The target is 6-carboxy-5,6,7,8-tetrahydropterin synthase: MKLQAIRLHDFSMGHRVIGEGPDNKCAHLHGHNYRVIFYCESEQESDTDNSSGYVVNLSIVKEKLCMWVEDNYDHRMMIWDKDPILSKLQELEPDHIVSVPFKPSTENIAHHLLTVVGPLQLAGTGARLTKVEIIETMKCSSIAEI

The starting antibody Fv, numbered sequentially along its heavy (H:) and light (L:) chains: VH: DVQLQESGPSLVKPSQTLSLTCSVTGDSITSDAWSWIRKFPGNRLEYMGYVLNEEFIYYNPSLKSRISITRDTSKNQYYLDLNSVTTEDTATYYCANYPLGYWGQGTLVTVSA VL: DIVLTQSPATLSVTPGNSVSLSCRASQSKKGTFHWYQQKSHESPRLLIKYASTRESGIPSRFRGRGRGTRFRLSINSVETEDFGMYFCQQRNIFSSTFGGGTKLEIK

Predicted structure:
Amino acid sequence: MKLQAIRLHDFSMGHRVIGEGPDNKCAHLHGHNYRVIFYCESEQESDTDNSSGYVVNLSIVKEKLCMWVEDNYDHRMMIWDKDPILSKLQELEPDHIVSVPFKPSTENIAHHLLTVVGPLQLAGTGARLTKVEIIETMKCSSIAEI
Amino acid sequence: DVQLQESGPSLVKPSQTLSLTCSVTGDSITSDAWSWIRKFPGNRLEYMGYVLNEEFIYYNPSLKSRISITRDTSKNQYYLDLNSVTTEDTATYYCANYPLGYWGQGTLVTVSA
Amino acid sequence: DIVLTQSPATLSVTPGNSVSLSCRASQSKKGTFHWYQQKSHESPRLLIKYASTRESGIPSRFRGRGRGTRFRLSINSVETEDFGMYFCQQRNIFSSTFGGGTKLEIK
Repeated sequence: MKLQAIRLHDFSMGHRVIGEGPDNKCAHLHGHNYRVIFYCESEQESDTDNSSGYVVNLSIVKEKLCMWVEDNYDHRMMIWDKDPILSKLQELEPDHIVSVPFKPSTENIAHHLLTVVGPLQLAGTGARLTKVEIIETMKCSSIAEI
Repeated sequence: DVQLQESGPSLVKPSQTLSLTCSVTGDSITSDAWSWIRKFPGNRLEYMGYVLNEEFIYYNPSLKSRISITRDTSKNQYYLDLNSVTTEDTATYYCANYPLGYWGQGTLVTVSA
Repeated sequence: DIVLTQSPATLSVTPGNSVSLSCRASQSKKGTFHWYQQKSHESPRLLIKYASTRESGIPSRFRGRGRGTRFRLSINSVETEDFGMYFCQQRNIFSSTFGGGTKLEIK
């Protein structure tokens, strides 16, 4: 049994998700005020003292995950790298387009944060990212979990 | 306690593929991402790339047409393939974990006719 | 593309004196910054991670500081085992670049 460190971060980002049929509102450029929730555990599980109550310092989660999202996603437009409008968007906003190798649904963003960004950003810190929840609206969220 | 060791040929002919293996002991390679770095004569370091898993691998753009980094979790090893080498690829090649806290001893690979 | 420029290229010092090594990034990119030492016939060793955090086992005479595009490594009271090459690195998920290095040698 492990204690978790939990930190929330809010960011604003535009996107679109194409290829879901003719009446797909998500196929138009639009945006959300997202909330991401990171759940982290310590990598050290077998300690002989009471360190099982120790979890990753919340400042590390903020610095490595929340600020990464702030620096890379906030106030940017996320576009699939095979989206036909990508090059036109990059011409218009050369520094604020986030090209990704997946369709940028909330589920896929959570999966990418859990399986790629987390492991790389937390490498060498003694912390492990085990769950990501992304709240897209008051009624809609997606969870990626180990 | 994590240890890395490079292995492979010390001499490769121009136009051939340079292939190196890094063996990791003391931890599973699934617990980190894993890098290749090389040091040229004249003490210049170049970061070549890393493998996180089969779905996410980074390559230095200057090498992207020639480089492949793969892993084998059952052997706890990862690999470098560098195609179409020239004498300018002569360097000491290092394996290391992604944060670069653990390094192998390095292996000198000379590319010559 | 980030270019890291280290200065000076060579720094000669008498043991016991203090030195400061400089690394400048060509752009302020959203990445992390690190320092490495490489002595003759050895592999590189991580000294300072995240600009200012010493790696475990690194003596307190090594101190890193900086942010943005300007970073420095200080060595207070240089010891004979400190001579060798020093490299800076800027890293993010999408790129990694080393500086050209500073050689620290005995005066």

Every structure and outcome here is a computed prediction, not an experimental finding.

Step 1. Could H:L52S cost the binder some of its grip on the target?

Prediction: Yes, the grip loosens greatly. H:Leu52 rests against the target's helical Val116 and Leu120, while the serine variant cannot be placed reliably. A small polar side chain probably leaves this greasy patch uncovered. Leucine stays.

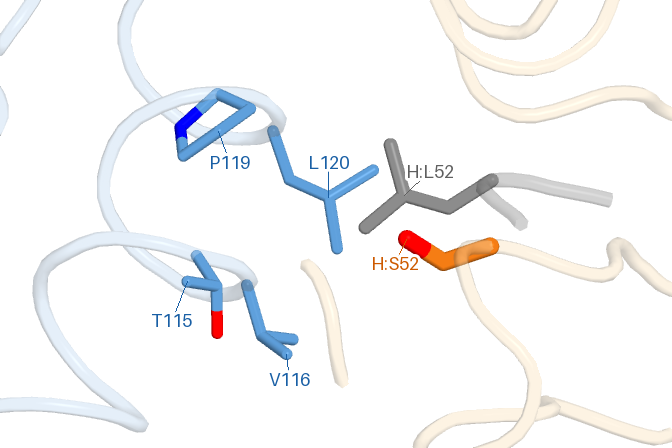
H:L52S near target Val116 and Leu120, with the old side chain gray, the new one orange and target residues blue. Dashes in these pictures mark polar contacts in a single prediction; the description keeps to bonds found in a majority of the models.

Step 2. Is the interaction with the target likely to be reinforced by H:S31R?

Prediction: Yes, likely reinforced. H:Ser31 has no consistent partner, and arginine lands near the target's Arg128. Like charges repel, so the contacts do not explain the gain. This variant becomes the running best.

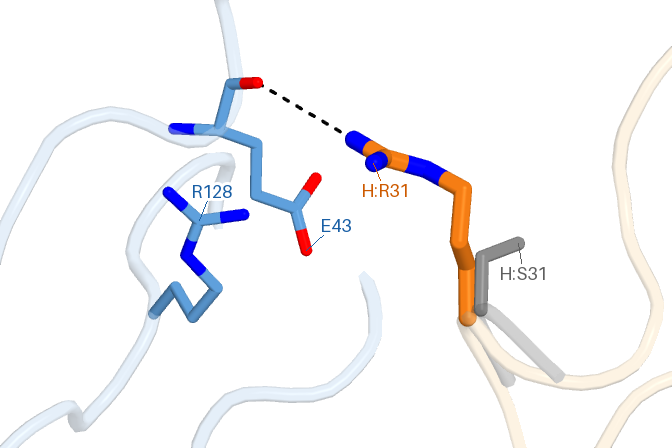
H:S31R with target Glu43 and Arg128.

Step 3. Claim: the variant with H:R31M and L:K30D is a better binder than the running best. Agree or disagree?

Prediction: Disagree; it binds worse. L:Lys30 lies against the target's Asp71, and neither new residue holds a contact. Aspartate may be unwelcome beside another acid, but the preceding step's arginine is also gone, so the cause is unresolved. Neither replacement is kept.

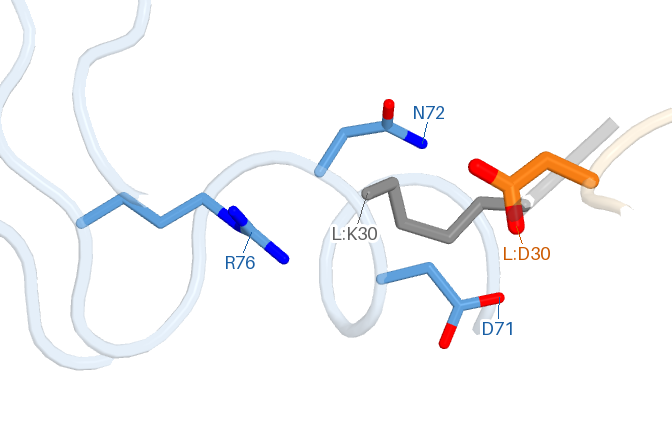
L:K30D with target Asp71, Asn72 and Arg76.

Step 4. In what direction, if any, would H:F56L move binding to the target?

Prediction: Sharply downward. H:Phe56 touches the target's His112, Val116 and Leu120. Leucine loses His112, and L:Phe94 separates from target Trp68. An aromatic ring's reach seems to matter here, and phenylalanine stays.

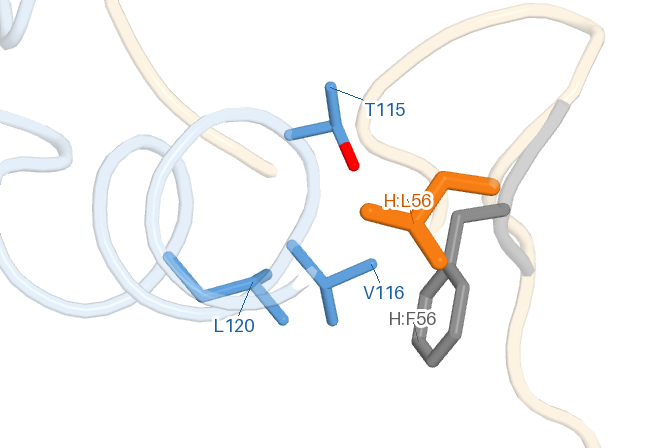
H:F56L with target Thr115, Val116 and Leu120, the old binder overlaid on the new pose.

Step 5. Could H:Y98K with L:F33W cost the binder some of its grip?

Prediction: Yes, much of it. H:Tyr98 leans on the target's Leu120, L:Phe33 has no regular target contact, and the variant finds no dependable pose. Charge beside leucine could be responsible, as could crowding within the antibody. Both replacements are dropped.

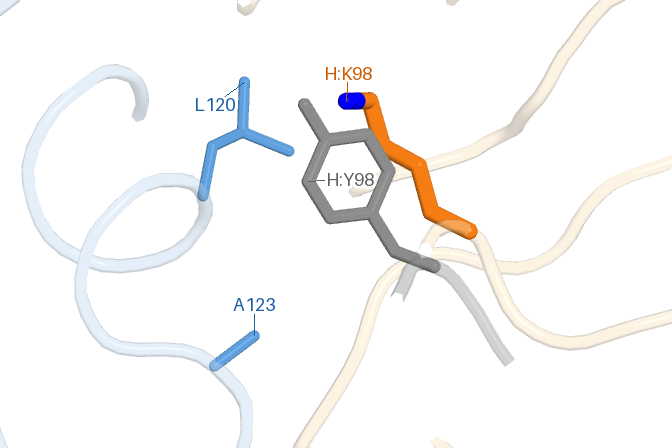
H:Y98K with target Leu120 and Ala123.

Step 6. Is the interaction likely to be reinforced by H:F56Y with H:P99R?

Prediction: Yes, likely reinforced. H:Tyr56 keeps the target's His112 and Val116, though not Leu120. H:Arg99 touches target Ala123 as proline does, and adds hydrogen bonds to the backbone of Gln121 and Ala123, despite the like charge of nearby Lys64. Elsewhere, L:Tyr50 hydrogen-bonds to target Lys64, and L:Asn92 to Trp68 and Asn72. The added bonds may explain the gain, and the pair enters the running best together.

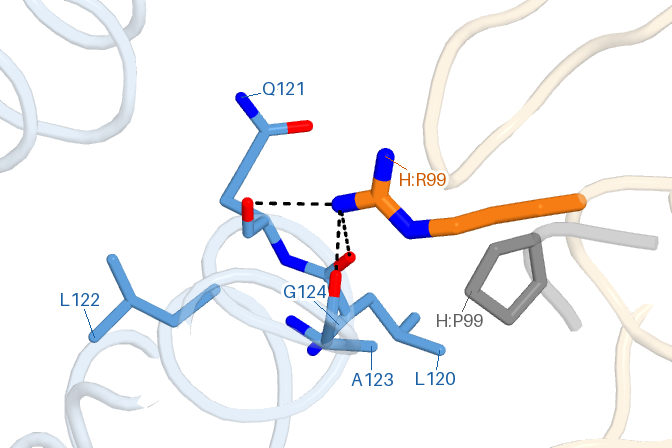
H:P99R with target Leu120 through Gly124.

Step 7. Claim: the variant with L:Y50I and L:F94Y is a better binder than the running best. Agree or disagree?

Prediction: Agree, it binds better. L:Ile50 gives up the hydrogen bond to target Lys64 and only grazes it. L:Phe94 lies against target Asn72, whereas tyrosine nestles among Trp68, Tyr73 and Val98 and hydrogen-bonds to Tyr73 and His112. H:Tyr56 also reaches target Pro101, and L:Ile93 reaches Gln121. A ring with a hydroxyl plausibly suits this partly polar site, though neither replacement is tested alone. Both are carried forward.

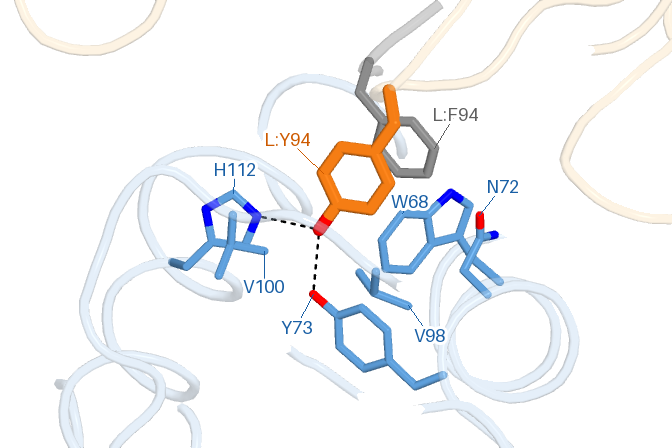
L:F94Y with target Trp68, Tyr73, Val98 and His112.

Step 8. In what direction, if any, would H:A33L with H:L52F move binding?

Prediction: Steeply downward. H:Ala33 just brushes the target's Leu120, which H:Leu52 covers along with Val116. With both enlarged, no credible pose emerges, perhaps because the patch is overcrowded. The running best is unchanged.

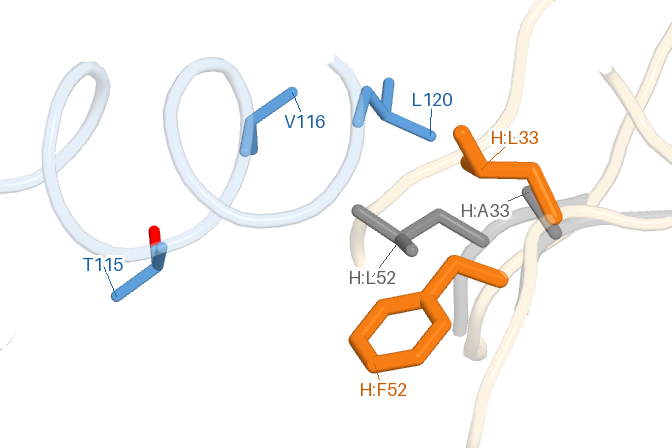
H:A33L and H:L52F with target Val116 and Leu120, the variant overlaid on the earlier pose.

Step 9. Could H:Y50W with L:Y94T cost the binder some of its grip?

Prediction: Yes, the grip loosens severely, and the pose becomes uncertain. Tryptophan may be too bulky where H:Tyr50 meets target Leu120, and threonine is probably too short to bridge Tyr73 and His112 as L:Tyr94 does. Both tyrosines stay.

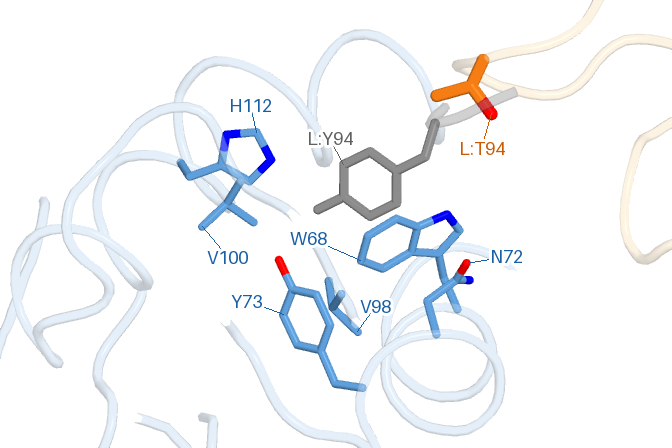
L:Y94T with target Trp68, Tyr73 and His112.

Step 10. Is the interaction likely to be reinforced by H:Y50R with H:L52I?

Prediction: No, likely badly undermined. Both original residues cover the target's Leu120, and the variant has no trustworthy placement. Arginine brings charge to a nonpolar surface, while isoleucine branches closer to the backbone than leucine; either could spoil the fit. Neither is adopted.

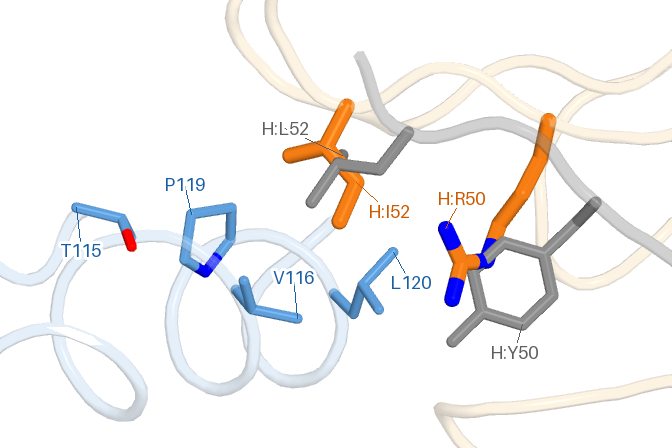
H:Y50R and H:L52I with target Val116 and Leu120.

Step 11. Claim: the L:I93M variant is a better binder than the running best. Agree or disagree?

Prediction: Disagree; it binds worse. Methionine retains isoleucine's contacts with target Trp68, Val117 and Leu120 but loses Gln121. Hydrogen bonds from L:Asn92 to target Trp68 and from L:Lys30 to the Asp95 backbone also disappear. Compact, branched isoleucine seems to fit better than a flexible chain, and it stays.

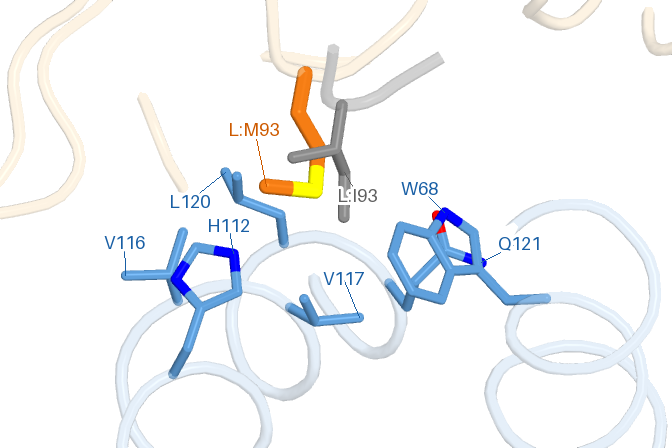
L:I93M with target Trp68, Val117, Leu120 and Gln121.

Step 12. In what direction, if any, would L:I93Y move binding?

Prediction: Far downward. Tyrosine keeps target Trp68 and hydrogen-bonds to His112, but abandons Val117, Leu120 and Gln121 as the binder shifts. The ring is probably too large for isoleucine's niche, and the new bond does not compensate. L:Ile93 remains.

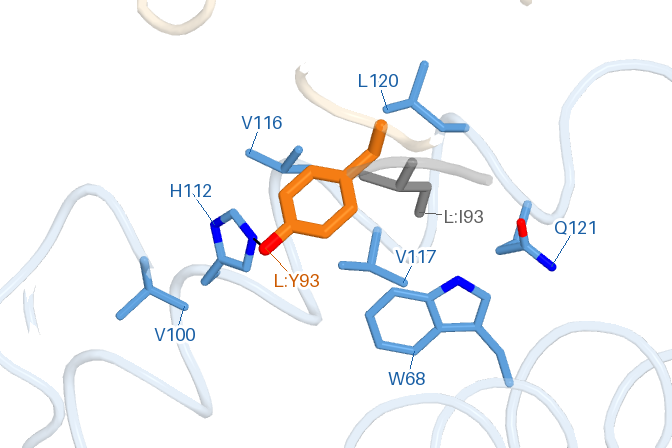
L:I93Y with target Trp68, His112, Val117 and Leu120.

Step 13. Could H:L52R cost the binder some of its grip?

Prediction: Yes, the grip loosens. Arginine keeps target Leu120 and gains Pro119, including a hydrogen bond to its backbone, but leaves Val116. The binder moves, parting H:Tyr56 from target Pro101 and His112. Arginine's long stem may stand in for leucine better than serine can, but only partly. Leucine is retained.

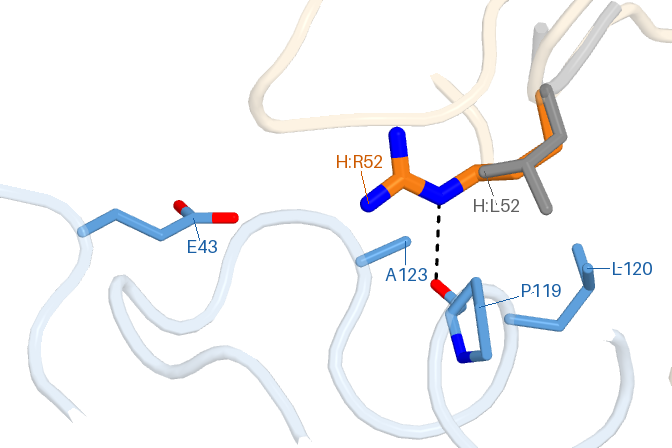
H:L52R with target Pro119 and Leu120, the old binder overlaid on the new pose.

Step 14. Is the interaction likely to be reinforced by H:Y50F with L:Y94W?

Prediction: No, likely undermined. H:Phe50 still meets target Leu120, but L:Trp94 holds only Trp68, losing Val98 and the hydrogen bonds to Tyr73 and His112. That points toward L:Y94W, without clearing H:Y50F. Both are discarded.

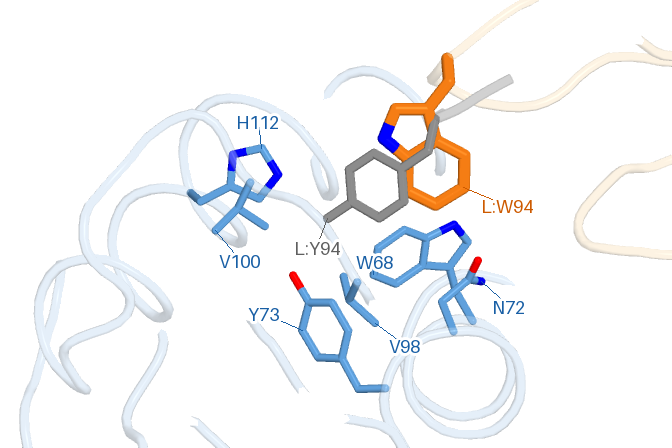
L:Y94W with target Trp68, Tyr73, Val98 and His112.

Step 15. Claim: the variant with H:L52E and L:Y94K is a better binder than the running best. Agree or disagree?

Prediction: Disagree; it binds far worse and settles into no reliable pose. Charged residues replace the leucine over target Val116 and Leu120 and the tyrosine beside Trp68. Burying either charge would probably be costly. The running best stands.

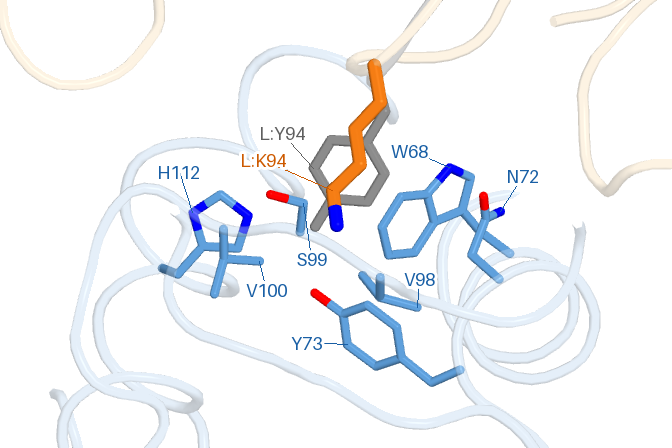
L:Y94K with target Trp68, Tyr73 and His112, the variant overlaid on the earlier pose.

Step 16. In what direction, if any, would H:R99G move binding?

Prediction: Downward. H:Arg99 hydrogen-bonds to the backbone of target Ala123, while glycine makes no lasting contact and may leave the loop more flexible. L:Ile93 also loses target Gln121. Arginine appears to contribute, and it stays.

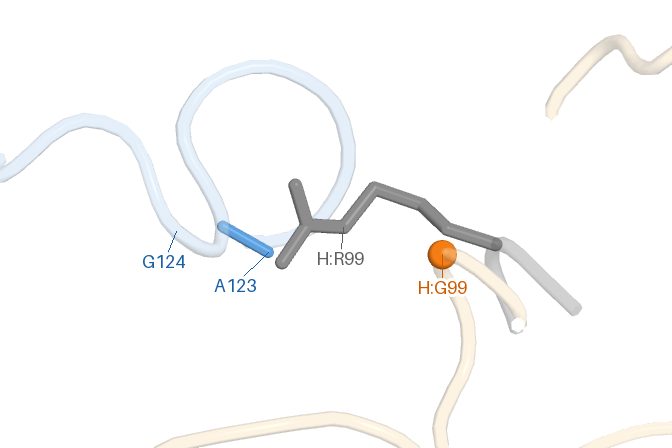
H:R99G with target Ala123 and Gly124.

The overall best comes from step 7 and carries H:S31R, H:F56Y, H:P99R, L:Y50I and L:F94Y. It is predicted to bind far better than the start, with moderate confidence in its interface.

Its sequence: VH: DVQLQESGPSLVKPSQTLSLTCSVTGDSITRDAWSWIRKFPGNRLEYMGYVLNEEYIYYNPSLKSRISITRDTSKNQYYLDLNSVTTEDTATYYCANYRLGYWGQGTLVTVSA VL: DIVLTQSPATLSVTPGNSVSLSCRASQSKKGTFHWYQQKSHESPRLLIKIASTRESGIPSRFRGRGRGTRFRLSINSVETEDFGMYFCQQRNIYSSTFGGGTKLEIK

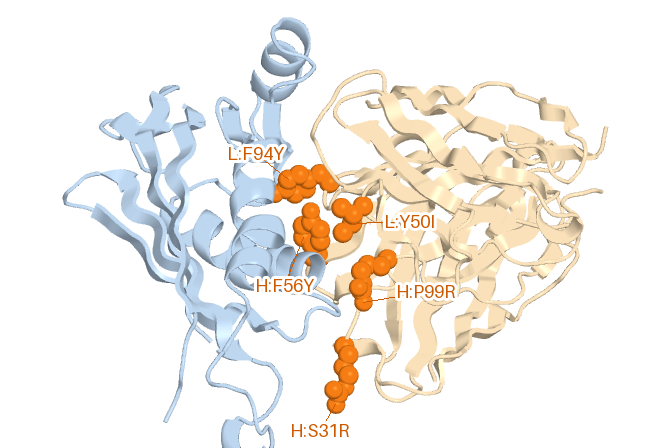
The whole final complex, target pale blue and binder pale orange, with side chains that differ from the start as orange spheres.

The predictions favor close-fitting, uncharged cover for the target's Val116, Val117 and Leu120: leucine at H:52, isoleucine at L:93, and the tyrosines at H:50 and H:98, though those tyrosines are only ever replaced alongside other residues. They also favor an aromatic ring at H:56 reaching target His112, and tyrosine at L:94, lying against Trp68 while hydrogen-bonding to Tyr73 and His112.

Around this core, the favored design uses polar contacts: H:Arg99 to the target's Ala123 backbone, L:Asn92 to Trp68 and Asn72, and L:Gln27 and L:Lys30 to Asp95. H:Arg31 is favored without a clear structural reason. The predictions argue against shrinking, enlarging or charging the core side chains, and against gaining a hydrogen bond at the price of hydrophobic fit.